The target is a transcriptional regulator from Methanobrevibacter, possibly a single domain of it.

Target sequence: MNISSYRVKVMKTLKDEVKIPTVIVKDCDIVPNHISKVLSELKEVGAVECLNEEAKGRLYGLTDLGDEIVDNLAE

Starting antibody Fv, numbered sequentially along each chain: VH: DVQLQESGPSLVKPSQTLSLTCSVTGDSSTRHARSWIRKFPGNRLEYMGYVSYDGNARYNPSLKSRISITRDTSKNQYYLDLNSVTTEDTATYYCANRRGYYWGQGTLVTVSA VL: DIVLTQSPATLSVTPGNSVSLSCRASQSIIPAIHWYQQKSHESPRLLIKASSTRASGIPSRFSGSGSGTDFTLSINSVETEDFGMYFCQQGLRFPYTFGGGTKLEIK

Folding the sequences together gives this model.
């Protein structure tokens, strides 16, 4: 199972759309126990943000950097 | 400190192209996407679209093929072209970041014969 | 497109009193609803992100809540500087859409 492939899938599914982790898991067909690590890694590099860190049902979207990364992908 | 400043003509005749410039200053903002948002008389807001630093753009379908958003990265400027305008395109035009969190001061454009 | 309906269109209030502004979505959505304030001759300022998260520098008298189709901006103890227009926006998916606004004015 390729974690770097998951990071790309997650960023692509967040293009122009905000999602909760359970929707990301479903839309990207990711093993559910990997989603927290993938989102944490993308937050650490500044590609995604959590819009509501202190609320239930955390919302994730791309940052300006994340948007730039996705816009430059050759897919 | 990102600064966004819109400029362009304040009066455009029907059937002409409305052309506006967004000038961006501030160290950390030069590589980000910029969007255009307009506010009609009566306070209705419309997100028009954006262009990324790399030139990728996405437009609100309500504007069909009338809209073009482009950029010149060497000048750190972003441009709006809206073709075939009518009086219904009279609005205050704002440039903003992609998500619409930070807005420029806006510029009123009146479309009138 | 997700249509947002704000009510009331105008809300008159005496400073010191509290108000609630309504934003209703045309379909149930996850709460990527943002709130903006626009005073006369100013550009919009982000108040609340994602239904309930205050943006940096926003006074605690502003709060947001809601889920599904019903979202609320609350202003506790309105101050004279708070009068102006308030807009909600869905930032869930493109094209992002705005409500029609609520004008908050002095009673």
């Amino acid at each position: 199972m390729n974690i770097s492939s998951y990071r790309v899938k997650v960023m692509k599914t967040l293009k122009d759309e905000v999602k909760i982790p359970t929707v990301i898991v479903k839309d990207c067909d990711i093993v559910p126990n990997h989603i927290s690590k993938v989102l944490s890694e993308l937050k650490e590099v500044g590609a995604v943000e959590c819009l509501n860190e202190e609320a239930k049902g955390r919302l994730y979207g791309l940052t300006d950097l994340g948007d730039e990364i996705v816009d430059n992908l050759a897919e | 400190d990102v600064q966004l400043q819109e400029s362009g003509p304040s009066l455009v005749k029907p059937s002409q192209t409305l052309s506006l410039t967004c000038s961006v200053t501030g160290d950390s903002s030069t590589r980000h996407a910029r969007s255009w948002i307009r506010k009609f008389p009566g306070n209705r807001l419309e997100y028009m679209g954006y262009v990324s630093y790399d030139g990728n753009a996405r437009y609100n379908p309500s504007l069909k093929s009338r809209i073009s958003i482009t950029r010149d990265t060497s000048k750190n400027q972003y441009y709006l072209d809206l073709n075939s305008v009518t009086t219904e395109d009279t609005a205050t035009y704002y440039c903003a970041n992609r998500r619409g969190y930070y807005w420029g001061q806006g510029t009123l454009v009146t479309v009138s014969a | 497109d997700i249509v947002l309906t704000q009510s009331p269109a105008t809300l008159s209030v005496t400073p010191g009193n509290s108000v609630s502004l309504s934003c209703r979505a045309s379909q149930s959505i996850i709460p990527a609803i943002h709130w903006y304030q626009q005073k006369s001759h100013e550009s919009p300022r982000l108040l609340i992100k994602a239904s309930s998260t205050r943006a940096s520098g926003i006074p605690s008298r502003f709060s947001g809540s809601g889920s599904g189709t019903d979202f609320t901006l609350s202003i506790n103890s309105v101050e004279t500087e708070d009068f102006g227009m308030y807009f909600c926006q869905q930032g869930l998916r493109f094209p992002y859409t705005f409500g029609g606004g609520t004008k908050l004015e002095i009673k």

Nothing here is measured: all structures and outcomes are computed predictions.

## Round 1

Following VH R58H and VL Y96K, the predicted complex is far less stable. The variant has no reliable pose, so its contacts are unknown. VH R58 in CDR-H2 originally forms a salt bridge with target D16, which mostly uncharged histidine is unlikely to preserve. VL Y96 only grazes D16.

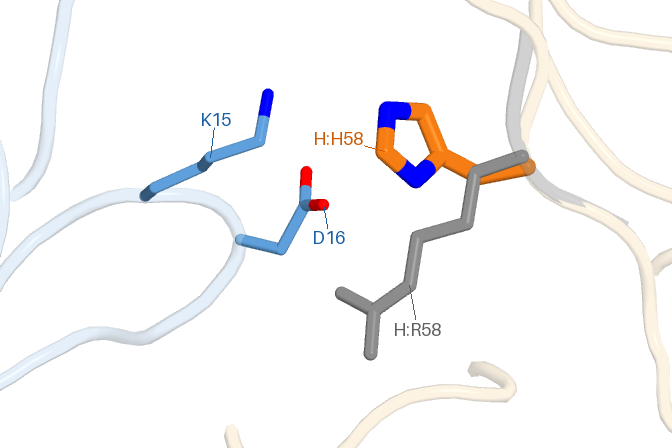
VH R58H overlaid on the earlier pose near target K15 and D16, with the old side chain gray, the new orange and target residues blue. In every panel, a dashed line is a polar contact in that particular model; only those that persist from model to model count as bonds in the text.

## Round 2

On this prediction, VH Y53V with VL S51A makes binding much stronger, and both are retained. In CDR-H2, Y53 has no stable contact, whereas V53 packs against target helix residues D64 and E68. VH A33 gains D64, and VH Y50 shifts from target D16 to D67. The smaller side chain may let the helix sit closer. VL residue 51 makes no persistent contact in either form.

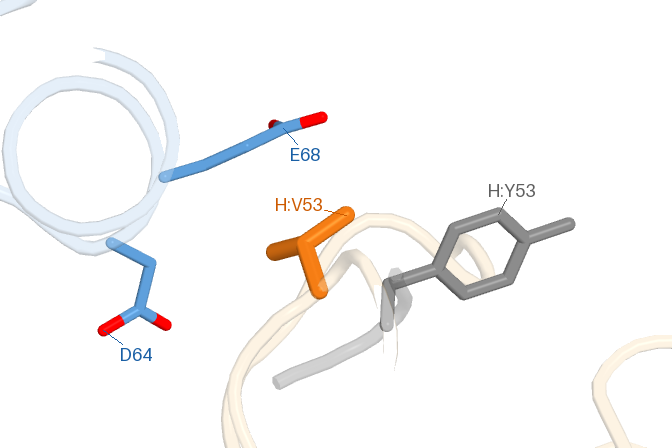
VH Y53V near target D64 and E68, with the old binder overlaid on the new pose.

## Round 3

Predicted binding strength with VH N56R and R99W plus VL P31G and F94L seems level with the incumbent's, so none is retained. VH R56 gains a backbone hydrogen bond from target D71. VH W99 trades a salt bridge to target E49 and a hydrogen bond to L62 for V18 packing and an E49 hydrogen bond. VL G31 loosens contact with target L59, while VL L94 preserves the D16 contacts. Gains and losses may cancel.

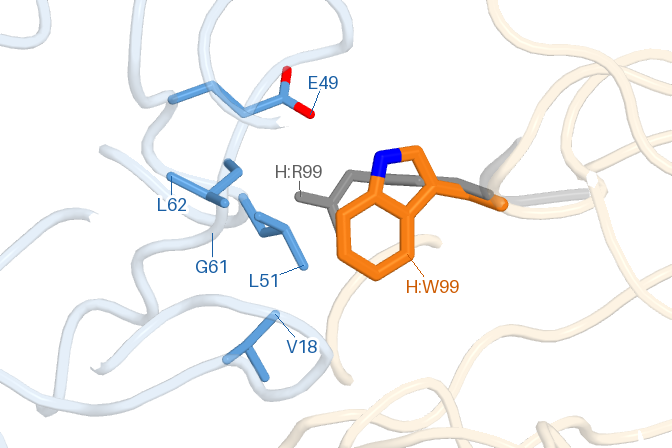
VH R99W among target V18, E49, L51, G61 and L62.

## Round 4

With VL G91A and F94L, the incumbent is expected to be outperformed, and both are kept. In CDR-L3, residue 91 still only brushes target V18, and residue 94 keeps its packing and backbone hydrogen bond with target D16. VL I30 loses packing on target residues 18–20. These contacts do not explain the gain.

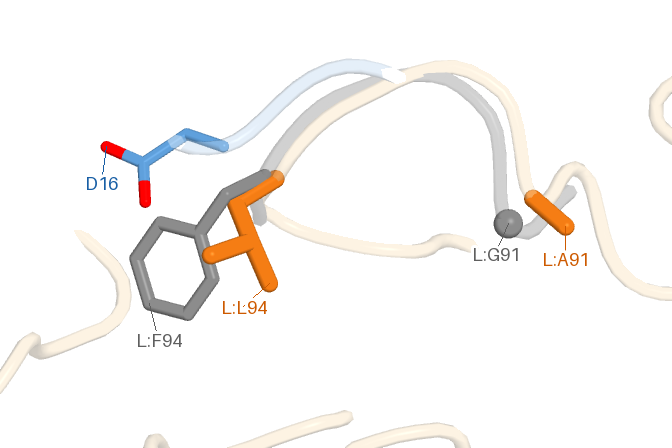
VL F94L and G91A with target D16.

## Round 5

The mutant combining VH A33E, V53Y and R98K with VL L92I looks like a large step backward in the model. No dependable pose emerges. In the incumbent, VH A33, V53 and R98 all contact target D64, so glutamate may repel it and tyrosine crowd it. VL L92 bonds to target V18 through its backbone. No single cause is isolated.

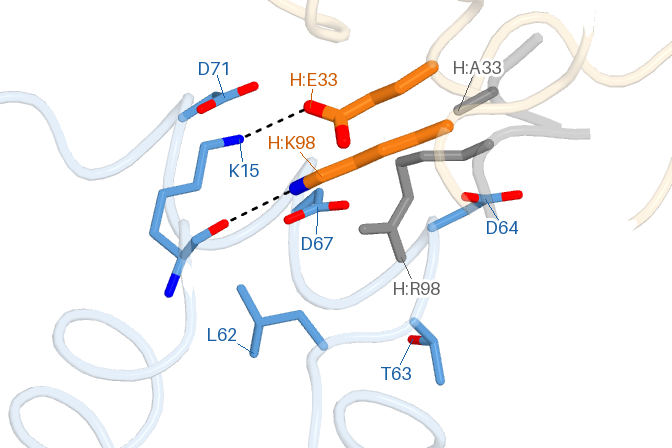
VH R98K and A33E near target L62, T63, D64 and D67.

## Round 6

Following VH R98H and VL I30W, the modelled complex is much less stable. In CDR-H3, R98 pairs with target D64 and hydrogen-bonds to the L62 and T63 backbone; histidine merely grazes D64, probably lacking the reach and charge. VL residue 30 also moves from target L59 to K56 and G57.

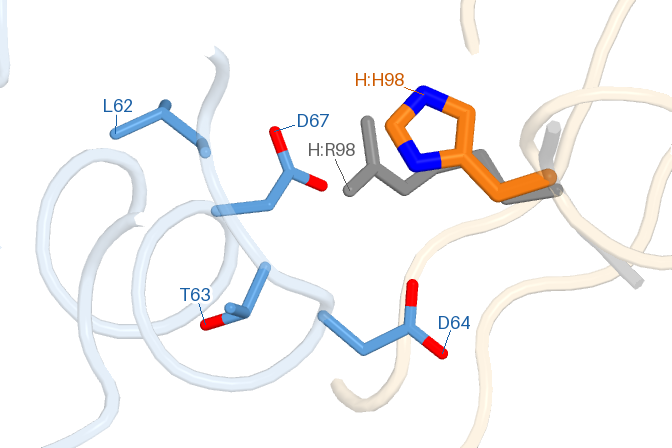
VH R98H near target L62, T63, D64 and D67.

## Round 7

VH R58Q with Y101L is predicted to make binding far weaker. The pose becomes uncertain. Neutral glutamine cannot replace the salt bridge to target D16, a likelier cause than altering the marginal contact between VH Y101 and target L51.

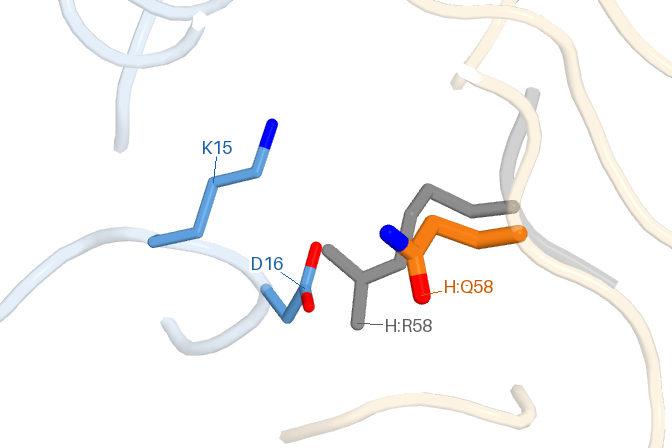
VH R58Q overlaid on the earlier pose beside target K15 and D16.

## Round 8

Computed binding strength with VH H32V and VL P31G, T53V and L92K seems higher than the incumbent's, and all four carry forward. VL K92 replaces packing on target E17 with a salt bridge, which VL R93 loses, and adds a hydrogen bond to the V18 backbone. VL V53 packs more closely on target N52, and VL I30 regains I20. VH V32 still only skims target D64, and VL G31 loosens from L59. Individual contributions are unresolved.

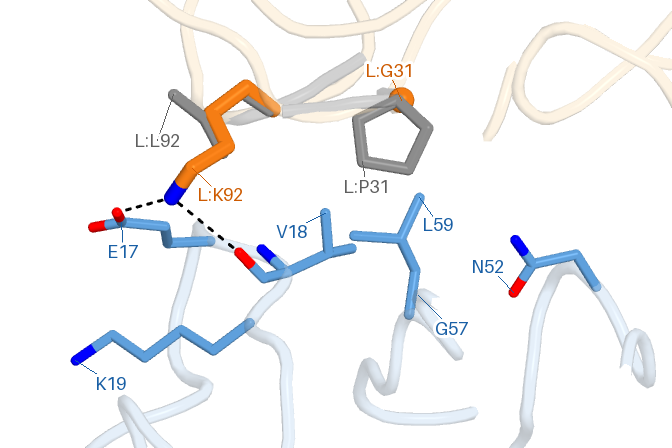
VL L92K and P31G near target E17, V18, K19 and L59.

## Round 9

If VH R58W and VL A32P go ahead, the incumbent is predicted to remain much the better binder. No pose is trustworthy. Tryptophan removes the charge facing target D16, as both earlier VH R58 replacements presumably do. Proline may also distort CDR-L1 near target V18 and L59.

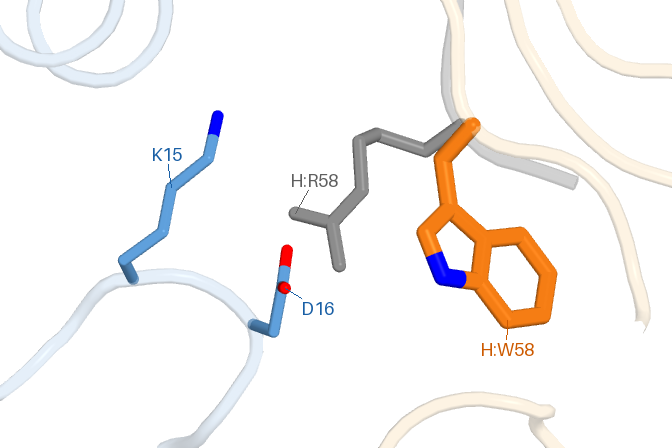
VH R58W overlaid on the earlier pose beside target K15 and D16.

## Round 10

The VL S52K, L94E mutant looks like a setback in the prediction. VL E94 keeps the backbone hydrogen bond to target D16 but replaces packing with a nearby negative charge, suggesting repulsion. VL residue 52 has no lasting contact before or after.

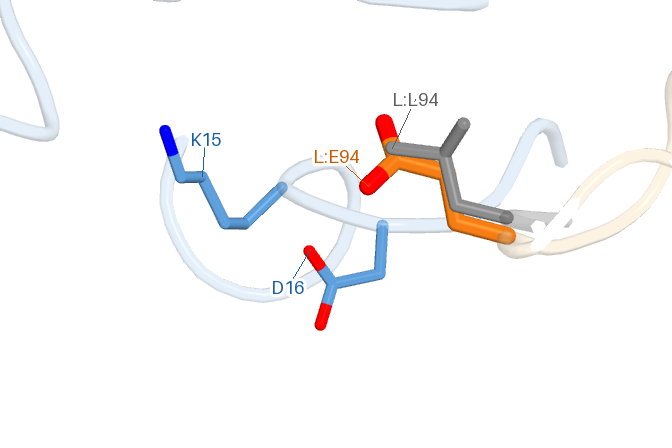
VL L94E beside target K15 and D16.

## Round 11

Following VH N56L and Y101F, the computed complex is about equally stable, and the incumbent stands. VH L56 packs on target D71 as asparagine does, suggesting that polarity is dispensable here. VH F101 loses only a glancing contact with target L51, on which VH R99 now packs.

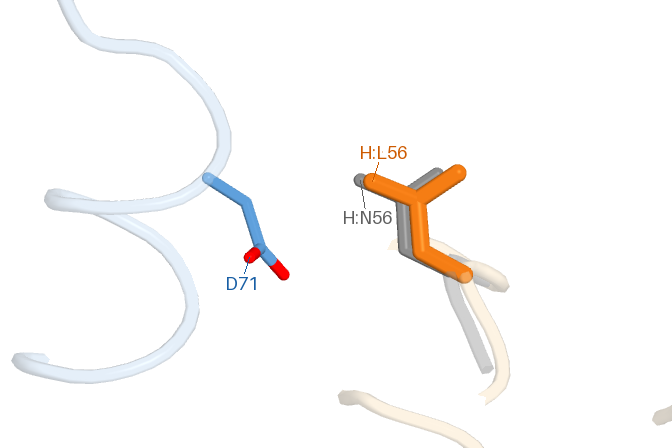
VH N56L beside target D71.

## Round 12

On this prediction, VH D54P and N56G with VL G31A and S52M make binding weaker. VH P54 removes a like-charge approach to target D71 but also the N72 hydrogen bond. VH G56 loosens from D71, and VH A33 and V53 stop packing on target D64. New contacts near target D16 and light touches by the VL mutations apparently cannot offset the looser hold on the helix.

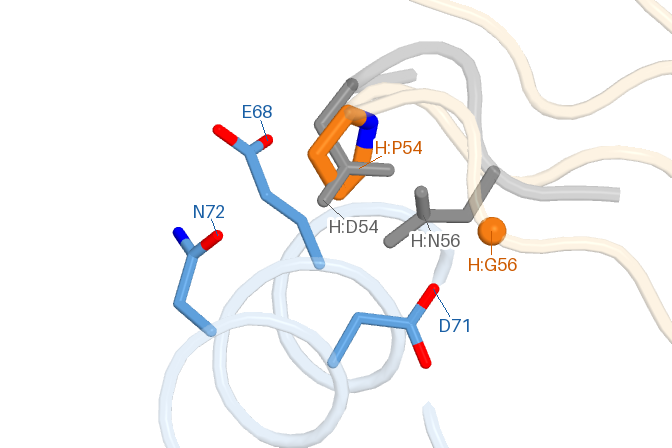
VH D54P and N56G near target E68, D71 and N72.

## Round 13

Predicted binding strength with VH R99K and VL V53Y seems lower than the incumbent's. VH K99 preserves the bonds to target E49 and L62. VL Y53 keeps target N52 and adds E54 contacts, while VL A50 loses N52. The contacts offer no clear explanation.

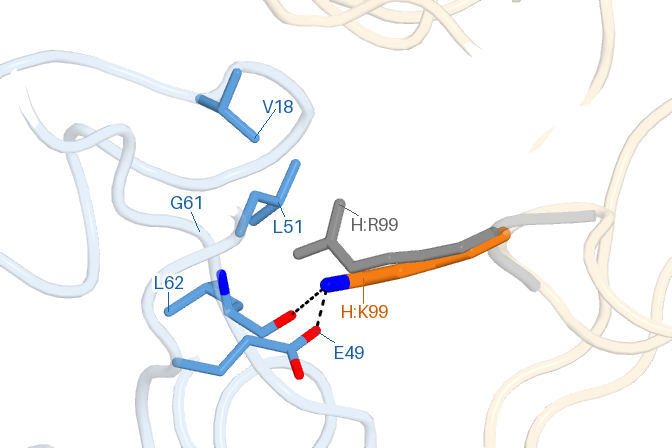
VH R99K among target V18, E49, L51, G61 and L62.

## Round 14

With VH Y50R and R99K plus VL G31A and S52A, the incumbent is expected to stay the better binder. VH R50 leaves target D67 for a salt bridge with D16, while VH R58 picks up D67. VH K99 loses the target L62 hydrogen bond, and VH A33 and V53 lose D64, which may outweigh the added charge pairs. Contacts at the VL sites are unchanged.

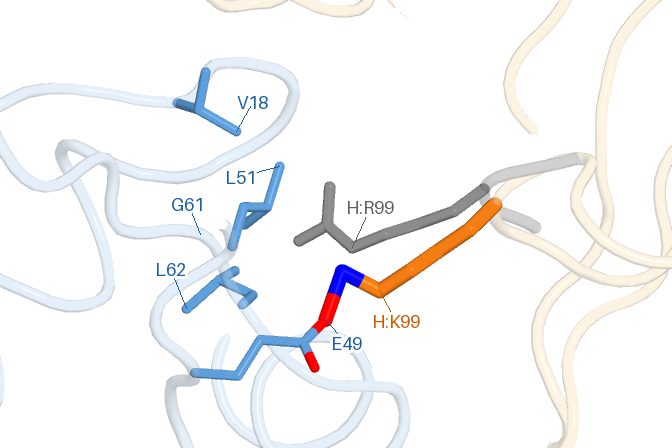
VH R99K with target E49, L62 and nearby residues.

## Round 15

The VL I30R, K92H mutant looks like a step backward in the model. VL R30 keeps target I20 but loses L59, and VL H92 exchanges the target E17 salt bridge for a hydrogen bond and packing. Either loss could contribute.

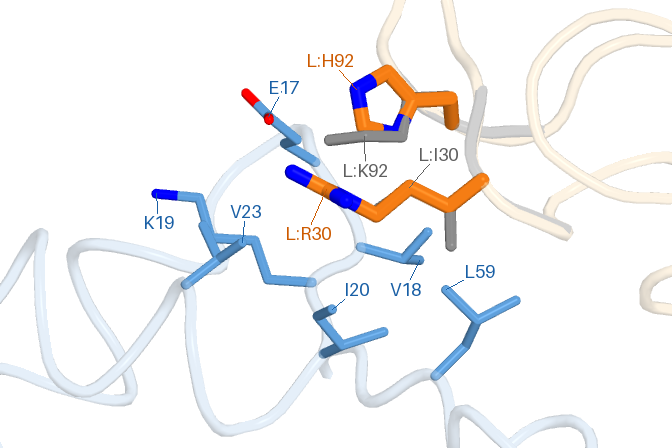
VL K92H and I30R near target E17, V18, I20 and L59.

## What the predictions favor

The best design, from round 8, is predicted to bind far better than the start, with a confidently modelled interface. It carries VH H32V and Y53V, and VL P31G, S51A, T53V, G91A, L92K and F94L.

Final sequence: VH: DVQLQESGPSLVKPSQTLSLTCSVTGDSSTRVARSWIRKFPGNRLEYMGYVSVDGNARYNPSLKSRISITRDTSKNQYYLDLNSVTTEDTATYYCANRRGYYWGQGTLVTVSA VL: DIVLTQSPATLSVTPGNSVSLSCRASQSIIGAIHWYQQKSHESPRLLIKAASVRASGIPSRFSGSGSGTDFTLSINSVETEDFGMYFCQQAKRLPYTFGGGTKLEIK

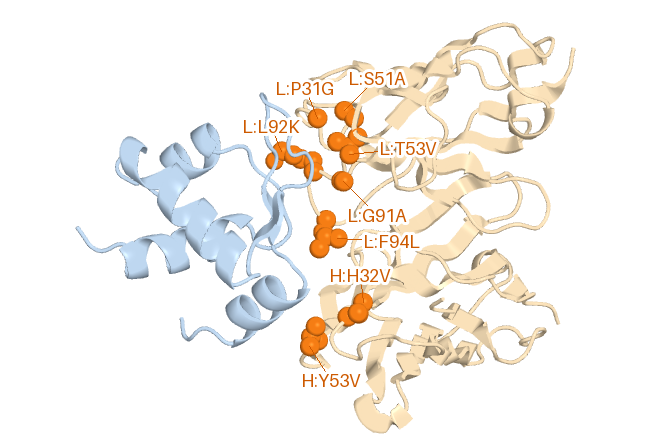
The final complex, with the target pale blue, the binder pale orange and mutated side chains as orange spheres.

The predictions favor long cationic side chains facing the target's acids: VH R58 at D16, VH R98 at D64, VH R99 at E49 and VL K92 at E17. The target helix suits compact VH A33 and V53, with hydrogen bonds from VH Y50 to D67 and VH D54 to N72. VL residues 92 and 94 hold the backbone of target V18 and D16, while aliphatic VL I30 covers I20 and L59.

They disfavor replacing VH R58 or R98, placing acids near target D16 or D64, and loosening packing on the helix, although every mutation is tested alongside others.